Binding an acidic protein poses a problem of desolvation: charged groups on its surface give up water reluctantly, and a binder must repay that cost with well-placed polar partners or nonpolar contact. The target here was an acyl carrier protein from Hyphomicrobiales, and the binder was a 112-residue nanobody. All structures and binding effects were computed, and would need experiments to confirm them.

Target sequence: MSDVSQRLMQLLEKQTGKSFADLDPATEFEAMGIDSFDFIELLFLIEDEFGVEIDYRANDVASRLKRVGDVVAIVEERVAAKDEGMMMGALPAAAS

Starting nanobody: EVQLVESGGGLVQAGGSLRLSCVASGITYIPSIRAWYRQPPGNERDWVATITPVSPYYADSVKGRFTVSRDNAKNTLYLQMNSLEPEDTATYYCWDEEDDIWGQGTLVTVSS

Backbone model:
Amino acid sequence: MSDVSQRLMQLLEKQTGKSFADLDPATEFEAMGIDSFDFIELLFLIEDEFGVEIDYRANDVASRLKRVGDVVAIVEERVAAKDEGMMMGALPAAAS
Amino acid sequence: EVQLVESGGGLVQAGGSLRLSCVASGITYIPSIRAWYRQPPGNERDWVATITPVSPYYADSVKGRFTVSRDNAKNTLYLQMNSLEPEDTATYYCWDEEDDIWGQGTLVTVSS
Repeated sequence: MSDVSQRLMQLLEKQTGKSFADLDPATEFEAMGIDSFDFIELLFLIEDEFGVEIDYRANDVASRLKRVGDVVAIVEERVAAKDEGMMMGALPAAAS
Repeated sequence: EVQLVESGGGLVQAGGSLRLSCVASGITYIPSIRAWYRQPPGNERDWVATITPVSPYYADSVKGRFTVSRDNAKNTLYLQMNSLEPEDTATYYCWDEEDDIWGQGTLVTVSS
């Protein structure tokens, strides 16, 4: 479970060349010097690493994925949803 | 609208302990990520600890001394601070990632 955040930080370090000693979720990608092309490439690497799909074509994706914490949240959500689907194949999302 | 209110700050001797609370009110949504930050007098705000749905994370300067936890039923975030040092003196803020809101802060003063 904490593995998701660690693996994500490793990808960020590899892609940006910057060291992340702490998981500061309010850190903005723009403040790290990551432009929109680099960010799209990063999302692709994340999807491949975790086997998840991030719908970055939605109108609000760029405004929602501004900070490190935004990416952590969506990746954890997508991994959890994938694990539920694999367990039953078709469990309804509304089932508790 | 969501509001965050920190409490539990105060004056404590070095080596002492405090537990901070951050209660969310006006809630329409349960956040997935929350964090504690602190601003020492005359300095920039520093990250302290993060709690995700599955795991907590800590700045190196507080590992082993501080513990973040949450009670989702009460929509409350906690920070247990042990082995306090004078350099822990700061205003402590909680932050909700989902709504990108901050509390007003609670002052912690650690005397030697």

Residues were numbered sequentially along each chain, without an antibody numbering scheme. Each design was made from, and compared with, the best one so far, called the parent.

The first design carried W95V in CDR3 and was predicted to bind more loosely than the starting nanobody. Neither could be placed reliably on the target, so contacts offered no explanation. Trp95 was retained.

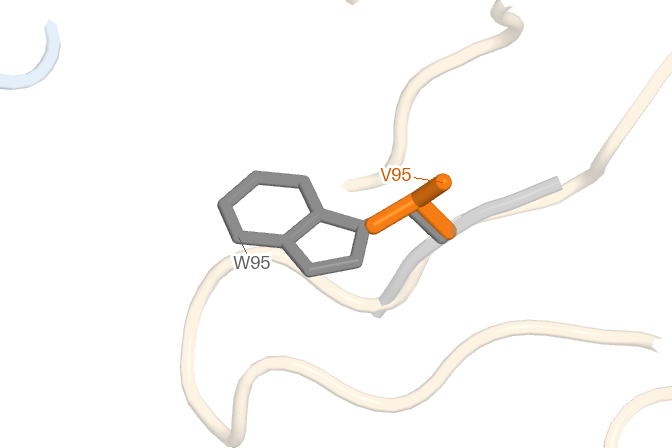
W95V is shown with no target residue near enough to draw; close-ups color the old side chain gray, the new one orange and target residues blue. Dashes in these pictures mark polar contacts in a single prediction; the text follows the consensus of the predictions, so the two can differ.

E97S, also in CDR3, was predicted to leave the nanobody better able to bind. A defined pose emerged, in which Ser97 grazed the target's Arg67. So marginal a contact hardly explained the gain, but removing a negative charge may have eased the approach to an acidic surface. This design became the parent.

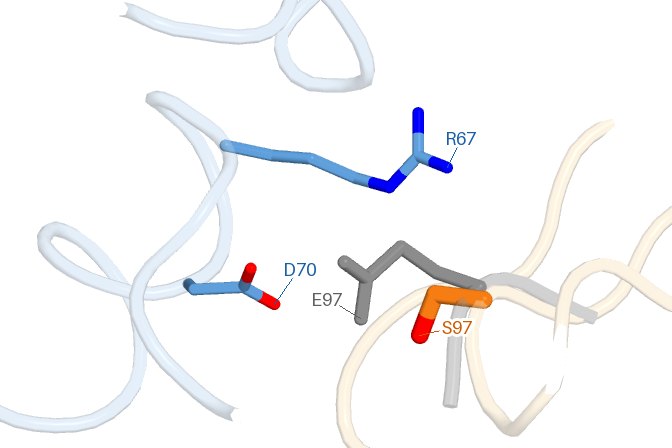
E97S is shown with target Arg67 and Asp70.

With Y57Q in CDR2 and S97Y in CDR3, predicted affinity decreased sharply. In the parent, Tyr57 lay against the target's Met1 and Pro25 and hydrogen-bonded to its Ser5, whereas the variant had no reliable pose. Losing that ring or crowding position 97 could each have been responsible.

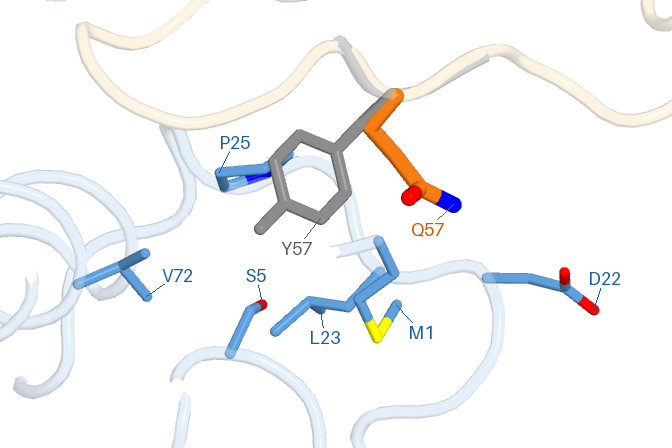
Y57Q is shown with target residues including Met1, Ser5 and Pro25.

For Y57D alone, the computed verdict was strongly unfavorable. The binding mode was again unresolved. Aspartate probably could not replace the ring's cover of target Met1 and Pro25, and it brought a charge to a largely nonpolar patch.

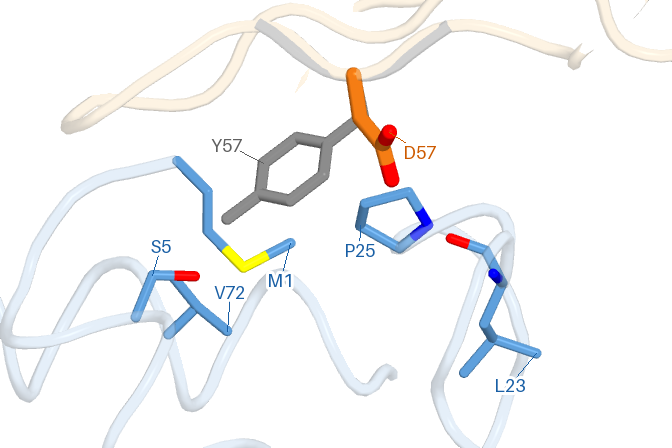
Y57D is shown with target Met1, Ser5, Leu23, Pro25 and Val72.

T52V in CDR2 gave a binder predicted to be greatly improved. Thr52 had only skimmed the target's Gly69 and Glu76, while Val52 packed against Pro25, Gly69, Val72 and Ala73. The two side chains are nearly the same shape, so exchanging a hydroxyl for a methyl likely allowed a close fit to this nonpolar patch without burying a polar group. The mutation was carried forward.

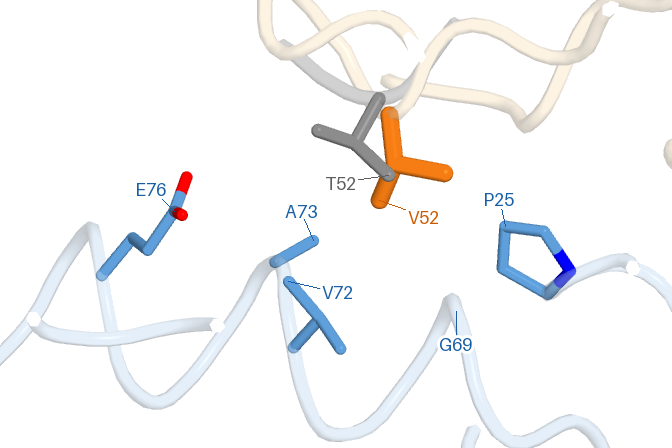
T52V is shown with target Pro25, Gly69, Val72, Ala73 and Glu76.

For V52Q, modelled affinity fell steeply relative to the new parent. The valine's snug contacts gave way to an uncertain pose. Glutamine is longer and polar, and its amide presumably fitted poorly among the target's Pro25, Val72 and Ala73.

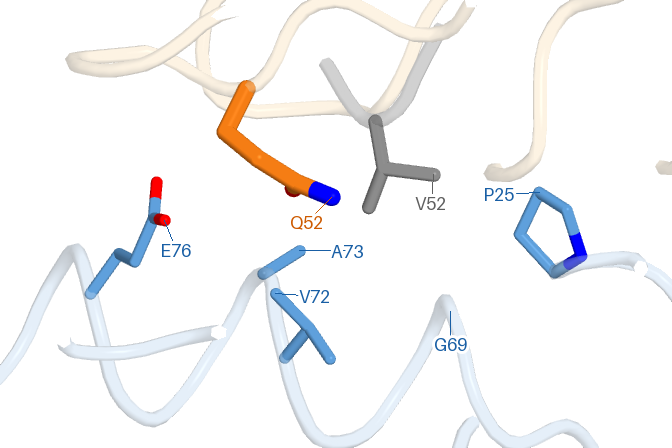
V52Q is shown with target Pro25, Gly69, Val72, Ala73 and Glu76.

The next design combined T50W and S55R in CDR2 and was predicted to be a much looser binder. Thr50 had hydrogen-bonded to target Asp24 and rested on Pro25; Trp50 instead lay against Leu23, Pro25, Gly69 and Val72. Arg55 replaced the serine's hydrogen bond to target Glu76 with salt bridges to Asp3 and Glu76.

The nanobody also shifted. Its Tyr57 gained contacts with target Val72 and Glu76, but its Ile33 left Arg67, its Val52 left Pro25, and its Trp47 lost a hydrogen bond to Asp24. The new interactions apparently did not repay those disrupted, although neither mutation could be blamed individually.

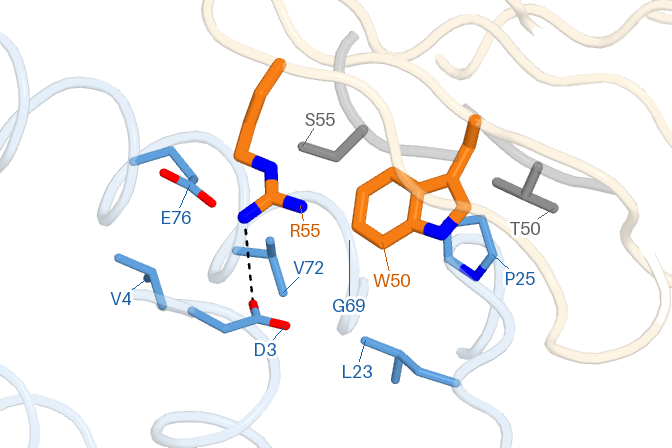
T50W and S55R are shown with target residues including Asp3, Leu23, Pro25 and Glu76.

D100F in CDR3 was expected to leave the nanobody far less able to bind. Asp100 had made only glancing contact with target Arg67, and the variant could not be positioned with confidence. The size of the loss suggested that the carboxylate mattered more than its contact implied, through electrostatic attraction or the shape of the loop.

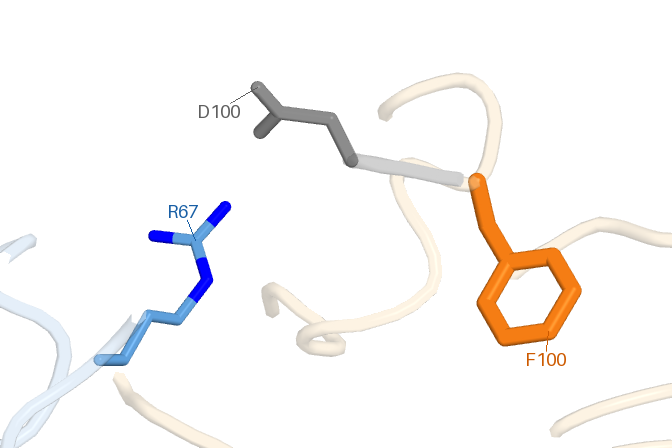
D100F is shown with target Arg67.

With P53I in CDR2 and D100K in CDR3, computed affinity decreased markedly. Pro53 had rested on target Ala73, and no dependable pose remained. Lys100 could have repelled the target's Arg67, but its effect was not separated from that of Ile53.

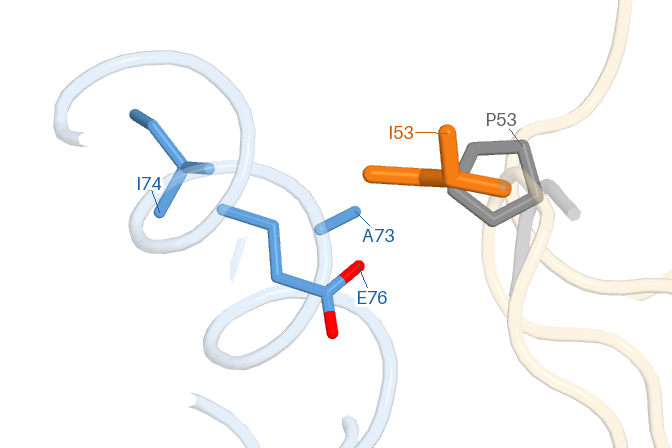
P53I is shown with target Ala73, Ile74 and Glu76.

For I33E in CDR1, the predicted verdict was highly unfavorable. Ile33 had packed against target Arg67 and Gly69, whereas the glutamate variant found no clear binding mode. A neighboring arginine was evidently not enough to accommodate an acid, perhaps because the contact relied on nonpolar packing and the target's Asp70 lay close by.

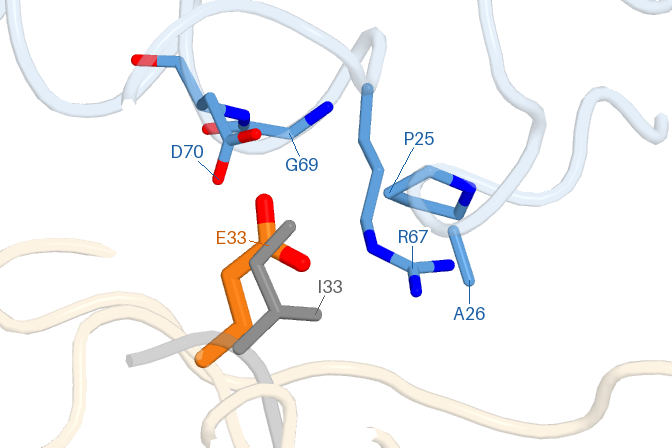
I33E is shown with target Pro25, Ala26, Arg67, Gly69 and Asp70.

Y57F yielded a binder predicted to be roughly equivalent to the parent. Phe57 lost the hydrogen bond to target Ser5, kept the packing on Met1 and Pro25, and reached Met9. Taken with Y57D, this suggested that the ring mattered more than the hydroxyl. The parent kept Tyr57.

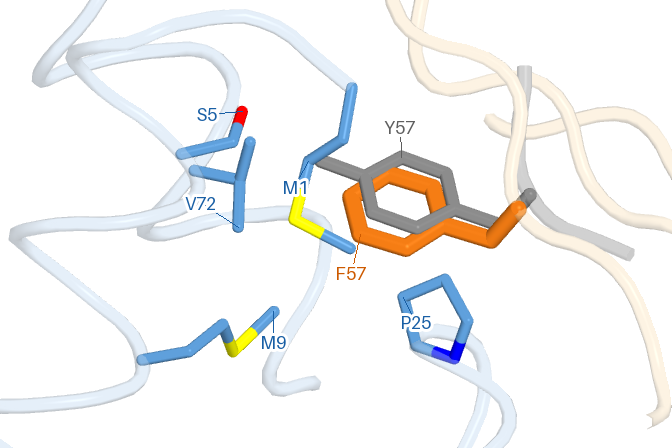
Y57F is shown with target Met1, Ser5, Met9, Pro25 and Val72.

For D100Y, predicted affinity dropped substantially. Tyr100 made no persistent contact with the target, forfeiting the aspartate's light touch on Arg67. As with phenylalanine, an aromatic ring seemed a poor substitute for the small acid.

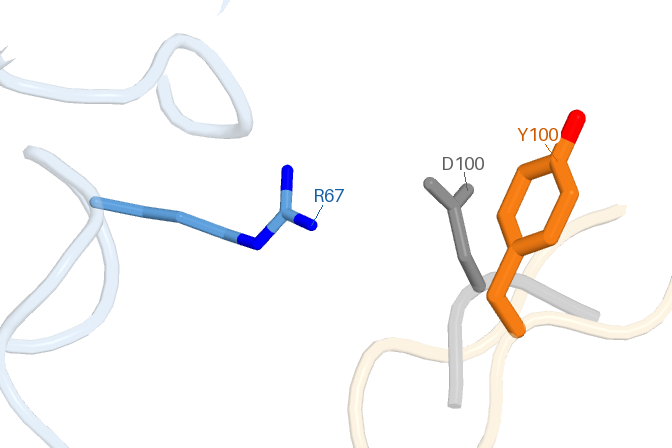
D100Y is shown with target Arg67.

The design bearing P53V was computed to bind about as tightly as the parent. Val53 sat on target Ala73 just as proline had, implying that the proline ring was not essential. The parent was unchanged.

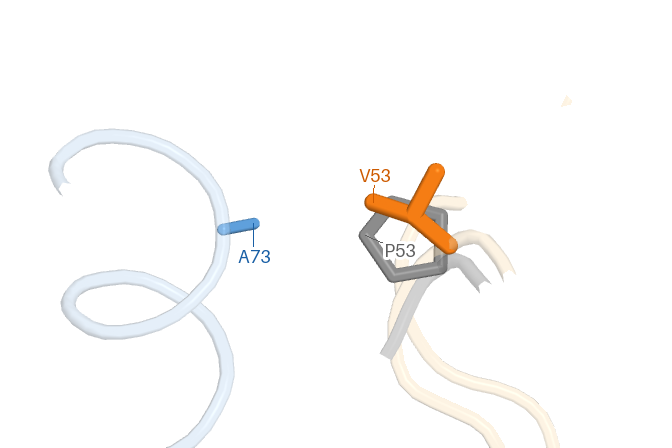
P53V is shown with target Ala73.

I33P was predicted to leave the nanobody much less able to bind. The isoleucine's packing on target Arg67 and Gly69 was replaced by an ill-defined pose. Proline has less reach and constrains the backbone, so it may have both vacated the contact and distorted CDR1.

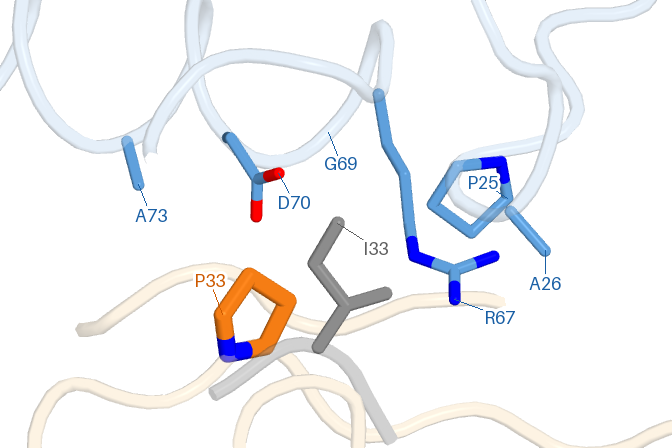
I33P is shown with target residues including Ala26, Arg67, Gly69 and Asp70.

With P53L and S55H together in CDR2, modelled affinity increased. Leu53 kept the contact with target Ala73 and extended to Glu77. His55 gave up the serine's hydrogen bond to Glu76 but packed against that residue and Ser2, while the nanobody's Ile33 gained contact with target Asp70. Broader coverage plausibly explained the gain, though neither mutation was tested alone. Both passed into the new parent.

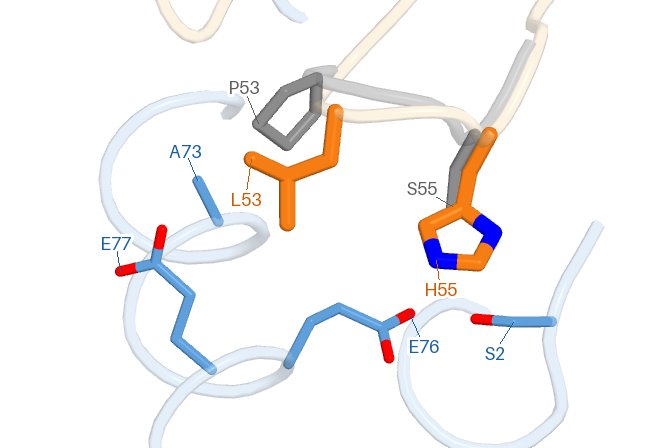
P53L and S55H are shown with target Ser2, Ala73, Glu76 and Glu77.

I33E was then introduced into this parent, and the computed verdict was strongly unfavorable. Ile33 had by now been packing against target Ala26, Arg67, Gly69 and Asp70, and with glutamate the pose again became uncertain. The changes in CDR2 apparently did not make a charge here tolerable.

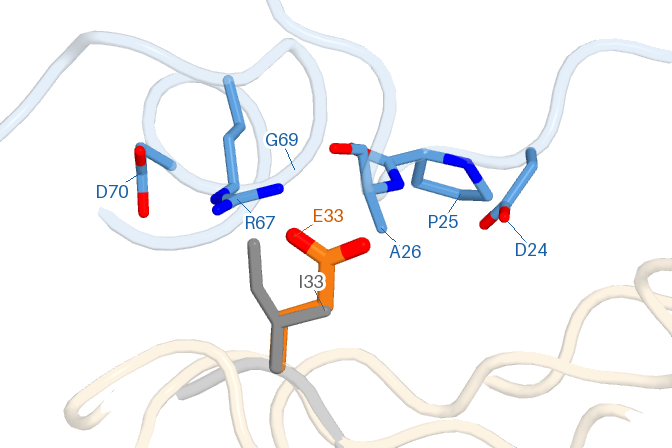
I33E is shown with target Asp24, Pro25, Ala26, Arg67, Gly69 and Asp70.

The best design overall therefore carried T52V, P53L, S55H and E97S. It was predicted to bind far better than the starting nanobody, with moderate confidence in its interface.

Final nanobody: EVQLVESGGGLVQAGGSLRLSCVASGITYIPSIRAWYRQPPGNERDWVATIVLVHPYYADSVKGRFTVSRDNAKNTLYLQMNSLEPEDTATYYCWDSEDDIWGQGTLVTVSS

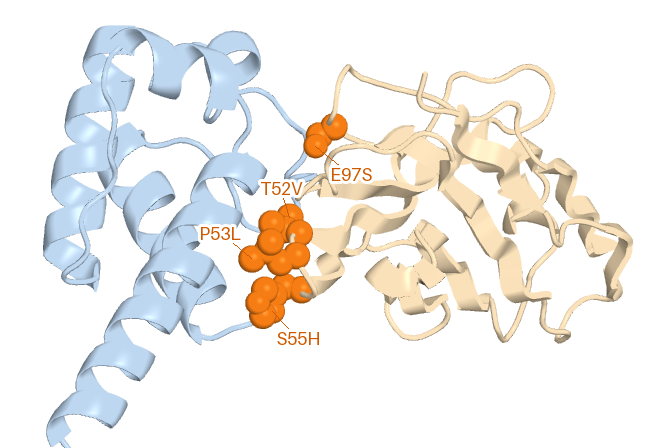
The final complex is shown with the target pale blue, the binder pale orange and the side chains that differ from the start as orange spheres.

The predictions favored a nonpolar center built around the target's Pro25, Gly69, Val72 and Ala73. On the binder, this meant a compact hydrophobic residue such as valine at position 52, isoleucine at 33, and an aromatic ring, tyrosine or phenylalanine, at 57. Position 53 accepted proline or valine, and did best as leucine paired with His55.

Polar contacts surrounded this center in the final model. The binder's Thr50 and its framework residues Tyr37 and Trp47 hydrogen-bonded to target Asp24. Framework Lys63 formed a salt bridge with target Asp22, although the binder's Asp60 lay near that same acid, an untested source of repulsion. In CDR3, Trp95 packed against target Ala26 and Arg67, Asp100 formed a salt bridge with Arg67, and serine was preferred to glutamate at 97.

The predictions argued against polar or acidic replacements at 52 and 57, glutamate or proline at 33, valine at 95, aromatic rings at 100, and the bulky pairing of Trp50 with Arg55. Overall, they favored close nonpolar packing that left the surrounding polar contacts largely in place.